# Designing an antibody Fv against a Hippea thioredoxin domain-containing protein

The target, a thioredoxin domain-containing protein from Hippea (possibly one domain of it): MKELDSKEEFESFIQNKKPSIVVFSTHDCATCKPVKDKIASRFKDIDAANIYLDDVRELAGELSIFNVPVVCIYLEGKELYRFIRVFSLDKIEEKINRIMEFI

The starting Fv: VH: EVQLVESGGGLVQPGGSLRLSCAASGFTLSDYVIHWVRQAPGKGLEWVAYIYPLQDDTSYADSVKGRFTISADTSKNTAYLQMNSLRAEDTAVYYCARDNGLDFGTLDYWGQGTLVTVSS VL: DIQMTQSPSSLSASVGDRVTITCRASQSISNDLAWYQQKPGKAPKLLIYSASTLQSGVPSRFSGSRSGTDFTLTISSLQPEDFATYYCQQNYSDPLTFGQGTKVEIK

Predicted structure:
């Protein structure tokens, strides 16, 4: 899974014309690693990245992300869906499939 | 101490309705995914539905979709299962269970169950 | 839906025996499998999650392992209190599905 090291890398990554997944985490988040691993395994054909919000603190405030993990689906720079802390990967897949039907 | 207590079970005729309650204590309900799992007499376990109150996220088994509605009242720390258009095959002990929040779909605390009997 | 097939359906064993229960998934589910113990008239109790992680407060005689789509619950030395029905459950994909159960009887 790609690691985004700055706000600029994040802003570039999400501009894709196909759906992209961003995992928002922190370095001390014990539950974030399993989430990253499961996303990478389940969505091999989808561009997915992780960003550590404790390395890019201004982004956490801008996105109103107060608890991790958070998983977002982006299309052309816009957040389409947000999943907070606990979620079924099937719900993420449903949203990706829905997006793919309309692009 | 984490505790879940189901109530509202009973005898009902086919086509009838019941509302089950799942009262939570020892944790904040809205922070966890709550599941309903049922067990027909002498049979195995069948997942029914879940709710994540923080995101108002719900899901249902195909066997109950359109007939059952899961909900939560966070001010009462209680989840509910509204069961409509009940059928004989809905006869079961209904458990509410808490997702462990570490590995979605893993149920670490269960209530004692409440029996629903659908019979003419 | 992912089908979970347990074997055996029932077994009888003596106190102190090593007991093995298996569960087969109808597709790959990674390590997304839990084991539950249910005693008569009681709710299920979580024993193991993520295939091999022991739930807090569960005795160390219980262990779980995976080989491909085959999952195993092992009780290294059966105790009288282990009389119960055991269920596996996958949490890889919705709907969550359980095996049909394995009844363990103590002779």
């Amino acid at each position: 899974m790609k690691e985004l090291d700055s706000k600029e890398e994040f802003e570039s990554f999400i501009q894709n014309k196909k759906p992209s997944i961003v995992v928002f985490s922190t370095h001390d988040c014990a539950t974030c690693k399993p989430v990253k691993d499961k996303i990478a395994s389940r969505f091999k054909d989808i561009d997915a990245a992780n960003i550590y919000l404790d390395d890019v603190r201004e982004l956490a405030g801008e996105l109103s992300i107060f608890n991790v993990p958070v998983v977002c689906i982006y299309l052309e720079g816009k957040e389409l869906y947000r999943f907070i802390r606990v979620f079924s990967l099937d719900k993420i897949e449903e949203k990706i499939n829905r997006i793919m039907e309309f692009i | 101490e984490v505790q879940l207590v189901e109530s509202g079970g009973g005898l009902v005729q086919p086509g009838g309705s019941l509302r089950l309650s799942c009262a939570a204590s020892g944790f904040t309900l809205s922070d966890y995914v709550i599941h309903w799992v049922r067990q027909a007499p002498g049979k195995g376990l069948e997942w029914v539905a879940y709710i994540y109150p923080l995101q108002d996220d719900t899901s249902y088994a195909d066997s109950v979709k359109g007939r059952f509605t899961i909900s939560a009242d966070t001010s009462k720390n209680t989840a509910y299962l509204q069961m409509n258009s009940l059928r004989a095959e809905d006869t079961a002990v209904y458990y509410c269970a808490r997702d462990n929040g570490l590995d979605f779909g893993t149920l670490d605390y269960w209530g004692q169950g409440t029996l629903v009997t659908v019979s003419s | 839906d992912i089908q979970m097939t347990q074997s055996p359906s029932s077994l009888s064993a003596s106190v102190g025996d090593r007991v093995t229960i298996t569960c087969r998934a109808s597709q790959s589910i990674s390590n997304d499998l839990a084991w539950y113990q249910q005693k008569p008239g009681k709710a299920p109790k979580l024993l193991i999650y993520s295939a091999s992680t022991l739930q807090s407060g569960v005795p160390s005689r219980f262990s779980g392992s995976r080989s491909g789509t085959d999952f195993t619950l092992t009780i290294s030395s059966l105790q009288p209190e282990d009389f119960a029905t055991y269920y596996c459950q996958q949490n890889y994909s919705d709907p969550l599905t359980f095996g049909q159960g394995t009844k363990v009887e103590i002779k």

The site centres on the target's strand residue Ile84 and the loop from Arg85 to Ser88. Nearby helices contribute Ala30, Thr31, Pro34, Val35, Lys38, Ser41, Arg42, Asp90, Lys91 and Glu93.

Numbering is sequential along each chain. Antibody residues are marked VH or VL, and unmarked residues are the target's. All structures and binding outcomes here are computed, not measured. Each step is compared with the parent, the best design so far.

## Step 1

Q: What is the expected outcome of VH aspartate 99 to glutamate, VH phenylalanine 104 to glycine and VL aspartate 32 to arginine?

A: Binding is likely much impaired. In the parent's CDR-H3, VH Asp99 grazes Val86 and VH Phe104 packs against Val86, Phe87 and Ser88. VL Asp32 in CDR-L1 forms a salt bridge with Lys38. The variant cannot be placed reliably on the target. Removing the ring and facing Lys38 with a positive charge are both plausible causes.

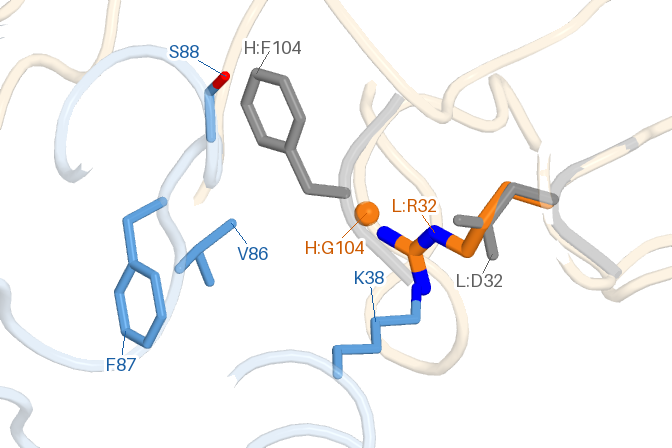
VH phenylalanine 104 to glycine and VL aspartate 32 to arginine, overlaid on the parent complex, with old side chains gray, new ones orange and the target's Lys38, Val86, Phe87 and Ser88 blue. In every panel, a dashed line is a polar contact in that particular model; the text follows the consensus of the predictions, so the two can differ.

## Step 2

Q: Would VH aspartate 31 to asparagine be a gain or a loss for binding?

A: A predicted loss. VH Asp31 in CDR-H1 hydrogen-bonds through its backbone to Arg85, and the variant has no dependable binding mode. Asparagine could make the same backbone bond, so that contact does not explain the result. A short acidic side chain may suit the neighbouring positive charge.

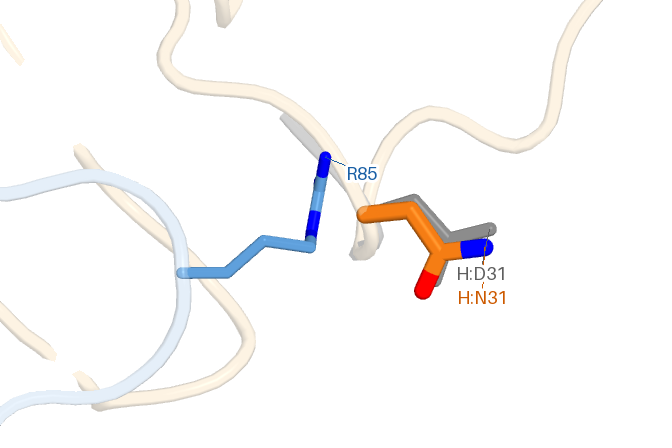
VH aspartate 31 to asparagine, shown with Arg85.

## Step 3

Q: How does VL serine 93 to arginine fare against the parent?

A: It fares better in the prediction and is carried forward. VL Ser93 in CDR-L3 hydrogen-bonds to Asp90. The longer, positive arginine forms salt bridges with both Asp90 and Glu93 and rests against Arg42. Pairing with these acids apparently outweighs the like charge of Arg42.

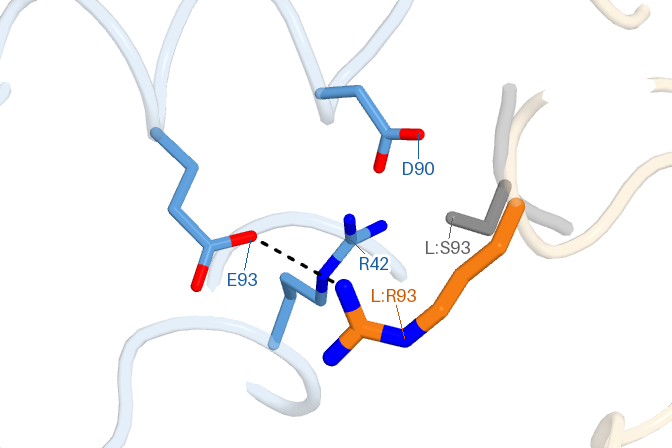
VL serine 93 to arginine, shown with Arg42, Asp90 and Glu93.

## Step 4

Q: Do VH tyrosine 52 to arginine, aspartate 57 to glutamate, glycine 101 to serine and aspartate 103 to asparagine together damage binding?

A: They do; predicted binding suffers badly. In CDR-H2, VH Tyr52 bonds to the Ile84 backbone and VH Asp57 pairs with Lys91. In CDR-H3, VH Gly101 lies at the edge of Thr31 and Val86, and VH Asp103 pairs with Lys38. No credible complex emerges. Neutralising one lysine's partner and lengthening the other's may contribute, but neither change is isolated.

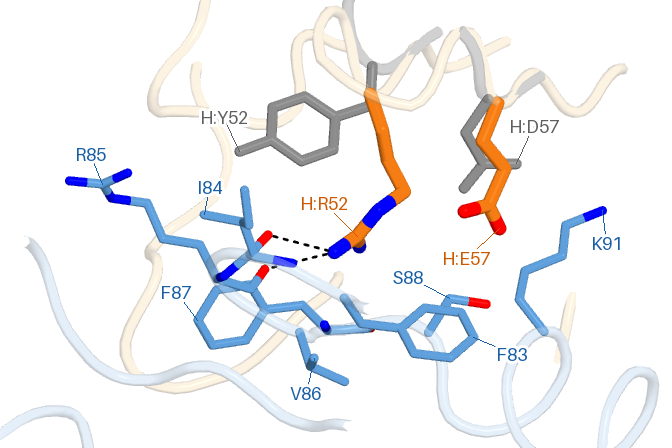
VH tyrosine 52 to arginine and aspartate 57 to glutamate, shown with Phe83 through Ser88 and Lys91.

## Step 5

Q: How does VH glycine 105 to arginine rate as a modification?

A: Harmful to binding, most likely. VH Gly105 in CDR-H3 makes no consistent contact, whereas arginine leans on Ser88. Meanwhile VL Asp94 loses its hydrogen bond to Ser88 and its packing against Asp90, and VH Asp31 loses its bond to Arg85. In this parent, the added bulk seems to disturb more than it contributes.

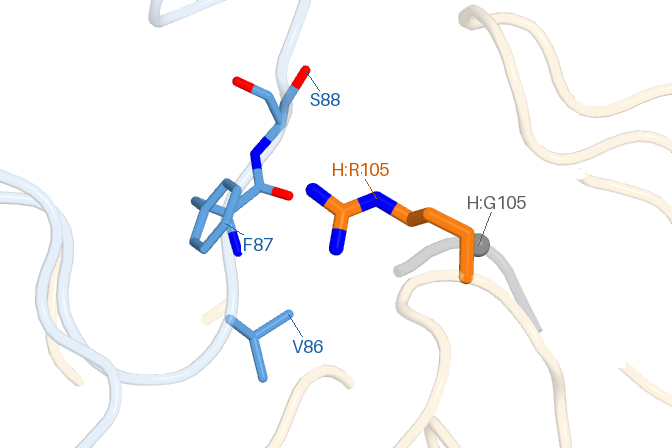
VH glycine 105 to arginine, shown with Val86, Phe87 and Ser88.

## Step 6

Q: How do VH serine 59 to histidine, VH leucine 102 to phenylalanine, VL tyrosine 92 to isoleucine and VL arginine 93 to lysine affect the bound state?

A: It is predicted to be strongly destabilised. In the parent, VH Ser59 brushes Lys91, VH Leu102 sits against Thr31, VL Tyr92 bonds through its backbone to Arg42, and VL Arg93 bridges Asp90 and Glu93. The variant's placement is uncertain. Lysine keeps the charge but may span two acids less well than arginine, and the larger VH side chains could crowd the interface.

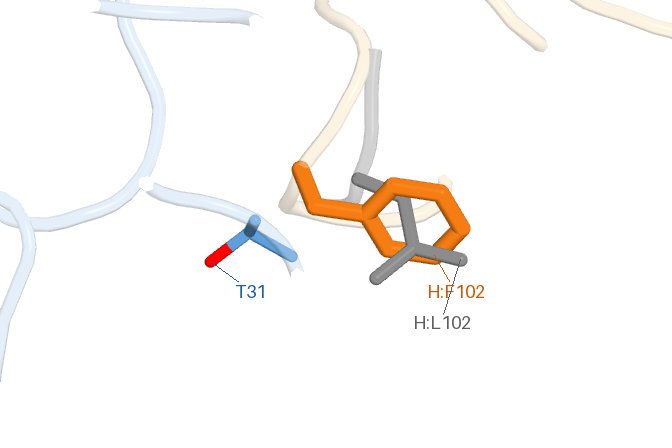
VH leucine 102 to phenylalanine, overlaid on the parent complex beside Thr31.

## Step 7

Q: What is the expected outcome of VH aspartate 31 to valine, VH tyrosine 50 to phenylalanine, VH leucine 102 to valine and VL aspartate 94 to asparagine?

A: Binding is likely far poorer. The mutations affect the parent's contacts with Arg85 (VH Asp31) and Thr31 (VH Leu102), and the slight approach of VH Tyr50 to Ser88 and Lys91. VL Asp94 hydrogen-bonds to Ser88 and, through its backbone, to Asp90. Asparagine would remove a like charge beside Asp90, but no reliable complex is found, so its own effect is unknown.

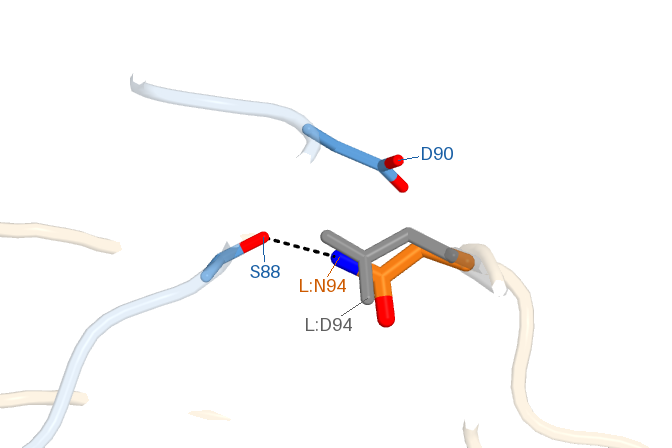
VL aspartate 94 to asparagine, shown with Ser88 and Asp90.

## Step 8

Q: Would VH aspartate 31 to asparagine, aspartate 57 to threonine, glycine 101 to serine and phenylalanine 104 to leucine be a gain or a loss?

A: A large predicted loss. The first mutation is already unfavourable alone. Threonine cannot reproduce the VH Asp57 salt bridge with Lys91, and leucine lacks the flat ring that VH Phe104 lays against Phe87 and Ser88. VH Gly101 has only marginal contacts. Without a settled binding mode, the blame cannot be divided.

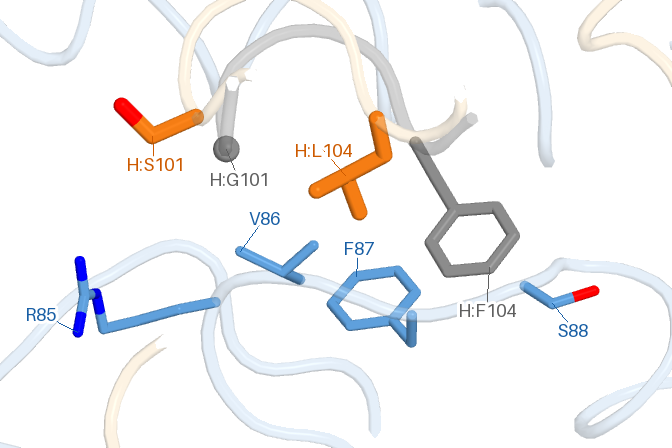
VH phenylalanine 104 to leucine and glycine 101 to serine, overlaid on the parent complex with Arg85 through Ser88.

## Step 9

Q: How does a variant with VH tyrosine 50 to isoleucine, VH aspartate 57 to glutamate, VH threonine 58 to isoleucine and VL tyrosine 92 to phenylalanine fare?

A: It fares much worse in the model. All three VH positions border Lys91: VH Tyr50 loosely, VH Asp57 through a salt bridge and VH Thr58 through a backbone bond. VL Tyr92 also uses its backbone, to bind Arg42. These bonds could in principle survive, yet the variant finds no convincing placement. Reshaping CDR-H2 around Lys91 is one possible cause.

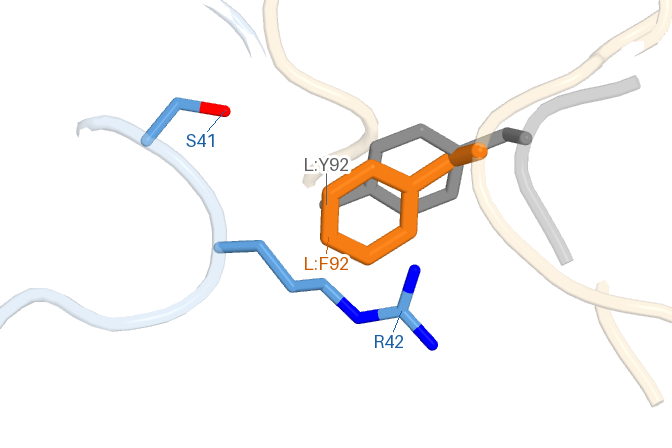
VL tyrosine 92 to phenylalanine, shown with Ser41 and Arg42.

## Step 10

Q: Do VH aspartate 31 to glutamate, glutamine 55 to glutamate, leucine 102 to arginine and aspartate 103 to serine damage binding?

A: They do, severely, according to the prediction. VH Gln55 in CDR-H2 bonds to the backbone of Arg82 and Ile84 and packs against Phe83 and Ile84. Glutamate, which lacks the amide hydrogen donor, only skims Arg82 and Ile84, and VH Leu54 also leaves Ile84. VH Glu31 hardly reaches Arg85, VH Ser103 reduces the Lys38 salt bridge to a hydrogen bond, and VH Arg102 still meets Thr31. These losses probably add up.

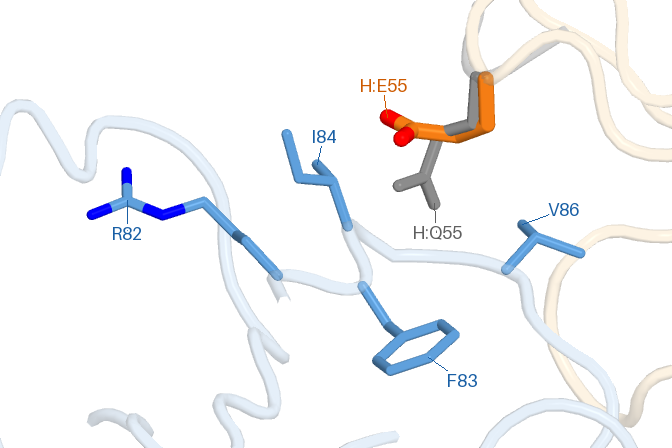
VH glutamine 55 to glutamate, shown with Arg82, Phe83, Ile84 and Val86.

## Step 11

Q: How do VH leucine 54 to glycine, glycine 101 to serine and glycine 105 to arginine rate together?

A: Beneficial, most likely, and all three are carried forward. VH Arg105 hydrogen-bonds to the Phe87 backbone, VH Ser101 lightly touches Thr31 and Pro34, and VH Phe104 trades Ser88 for the hydrophobic Val35. VH Gly54 gives up the leucine's packing against Ile84. The contacts of VH Asp31 with Arg85 and VH Leu102 with Thr31 also go.

Since the arginine alone is unfavourable in step 5, its companions may let CDR-H3 settle differently. The gain belongs to the combination.

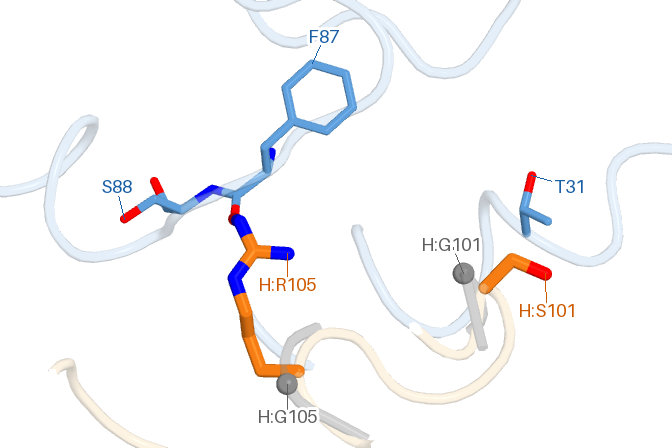
VH glycine 101 to serine and glycine 105 to arginine, with the earlier binder overlaid on the new complex near Thr31, Phe87 and Ser88.

## Step 12

Q: How do VH tyrosine 52 to phenylalanine, VH aspartate 57 to glycine, VL tyrosine 92 to histidine and VL aspartate 94 to glutamate affect the bound state?

A: The model has it greatly destabilised. VH Tyr52 by now only grazes Ile84 and Arg85, but VH Asp57 still pairs with Lys91, VL Tyr92 bonds to and packs against Arg42, and VL Asp94 bonds through its backbone to Asp90. No trustworthy complex results. Glycine rules out the Lys91 salt bridge, though the other mutations may matter too.

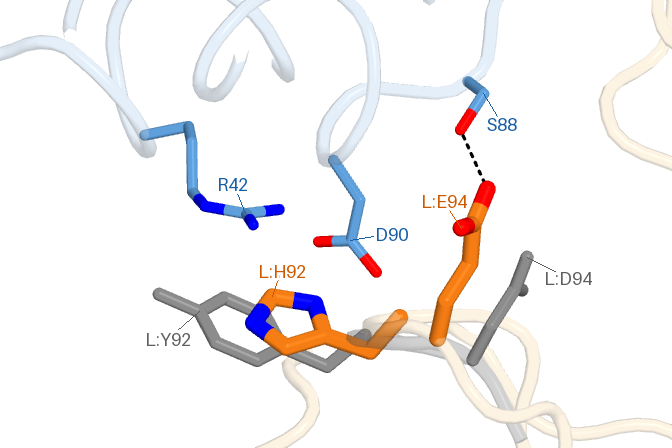
VL aspartate 94 to glutamate and tyrosine 92 to histidine, shown with Arg42, Ser88 and Asp90.

## Step 13

Q: What is the expected outcome of VH serine 30 to lysine, VH tyrosine 32 to aspartate, VH tyrosine 52 to arginine and VL proline 95 to serine?

A: Binding is likely improved, and all four are carried forward. Where tyrosine makes only glancing contact, VH Arg52 hydrogen-bonds to the backbone of Ile84 and Val86, despite the like charge of nearby Arg85. VH Lys30 loses the serine's faint contact with Arg85, and neither it, VH Asp32 nor VL Ser95 touches the target consistently. VL Asp94 regains its Ser88 bond and Asp90 packing, while VL Arg93 stops packing against Arg42.

Arginine's hydrogen donors suit exposed backbone carbonyls, but it is not tested alone, and it also appears in the unfavourable step 4.

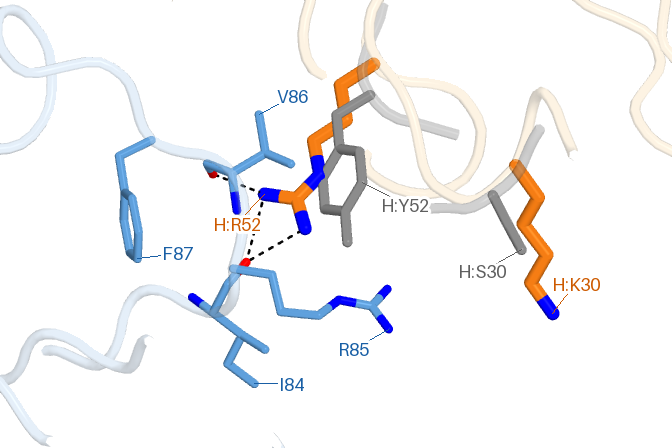
VH tyrosine 52 to arginine and serine 30 to lysine, shown with Ile84 through Phe87.

## Step 14

Q: Would VH valine 33 to methionine, VH arginine 105 to tyrosine and VL aspartate 94 to glutamate be a gain or a loss?

A: A heavy predicted loss. VH Val33 in CDR-H1 just reaches Val86, whereas methionine packs against Phe87. VH Tyr105 packs against Phe87 and Ser88 and bonds to the backbone of both, where arginine bonds only to Phe87. VL Glu94 keeps the aspartate's contacts. The contacts do not explain this result.

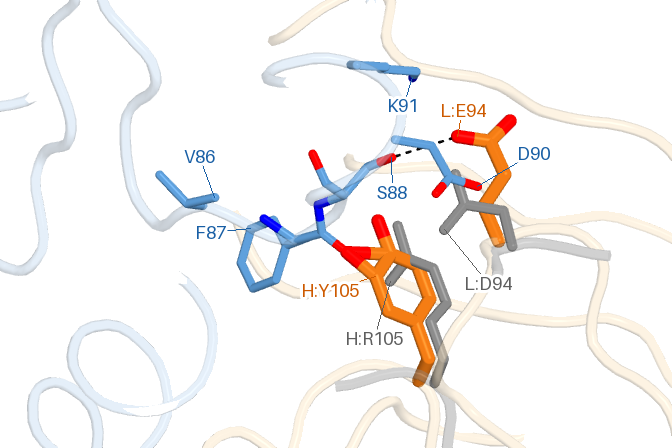
VL aspartate 94 to glutamate and VH arginine 105 to tyrosine, shown with Val86, Phe87, Ser88, Asp90 and Lys91.

## Step 15

Q: How does VH arginine 105 to tyrosine fare on its own?

A: It is predicted to fare far worse. Tyrosine packs against Phe87 and Ser88 but drops the Phe87 backbone bond. VH Gln55 gains a bond to the Ile84 backbone and VH Leu102 regains Thr31, without compensating. Because tyrosine keeps the Phe87 bond in step 14, which is also unfavourable, arginine's charge or flexibility may matter more than that bond.

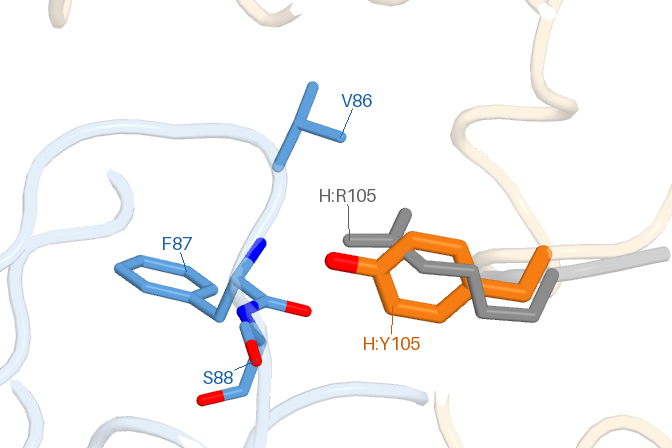
VH arginine 105 to tyrosine, shown with Val86, Phe87 and Ser88.

## Step 16

Q: Does VL aspartate 94 to tyrosine damage binding?

A: It does; predicted binding falls sharply. VL Asp94 bonds to Ser88 and sits snugly against Asp90, to which its backbone also bonds. With tyrosine, the Fv has no well-defined position on the target. Asparagine and glutamate also appear only in unfavourable combinations, so aspartate's size and charge together may suit this spot, despite the neighbouring acid.

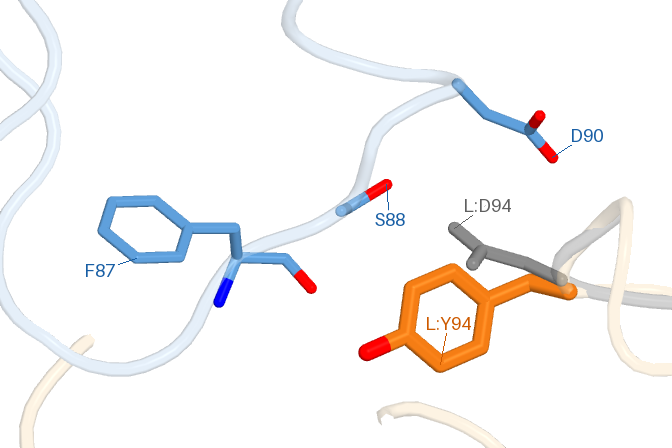
VL aspartate 94 to tyrosine, overlaid on the parent complex with Phe87, Ser88 and Asp90.

## The final design

The best design comes from step 13 and includes the mutations of steps 3 and 11. It is predicted to bind far better than the start, with a confidently modelled interface.

Its sequence: VH: EVQLVESGGGLVQPGGSLRLSCAASGFTLKDDVIHWVRQAPGKGLEWVAYIRPGQDDTSYADSVKGRFTISADTSKNTAYLQMNSLRAEDTAVYYCARDNSLDFRTLDYWGQGTLVTVSS VL: DIQMTQSPSSLSASVGDRVTITCRASQSISNDLAWYQQKPGKAPKLLIYSASTLQSGVPSRFSGSRSGTDFTLTISSLQPEDFATYYCQQNYRDSLTFGQGTKVEIK

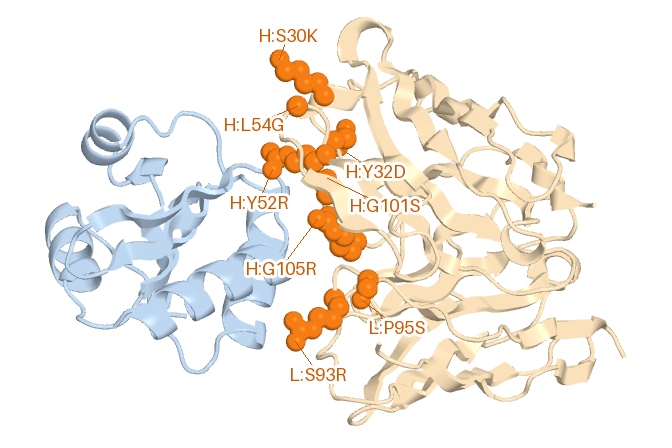
The whole final complex, with the target pale blue, the Fv pale orange and side chains that differ from the start as orange spheres.

## What this target wants

The predictions favour acids facing the target's basic residues: VH Asp31 at Arg85, now a salt bridge, VH Asp57 at Lys91, and VH Asp103 and VL Asp32 at Lys38. The target's Asp90 and Glu93 suit a long positive side chain, VL Arg93, the only gain traced to a single mutation.

Along the central strand and loop, the favoured design offers hydrogen bonds: VH Arg52 to the Ile84 and Val86 backbone, VH Arg105 to the Phe87 backbone, and VL Asp94 to Ser88. Both arginines help only as parts of combinations. Packing comes from the VH Phe104 ring against Val35 and Phe87, VH Leu102 against Ala30, and VL Tyr92 against Arg42, while VL Ser30 bonds to Ser41.

The clearest changes to avoid are asparagine at VH 31 and tyrosine at VH 105 or VL 94, each predicted to be harmful alone. Removing the other salt bridges or the VH Phe104 ring also looks unfavourable, though only in combined mutations. Extra contacts do not by themselves make a better predicted binder.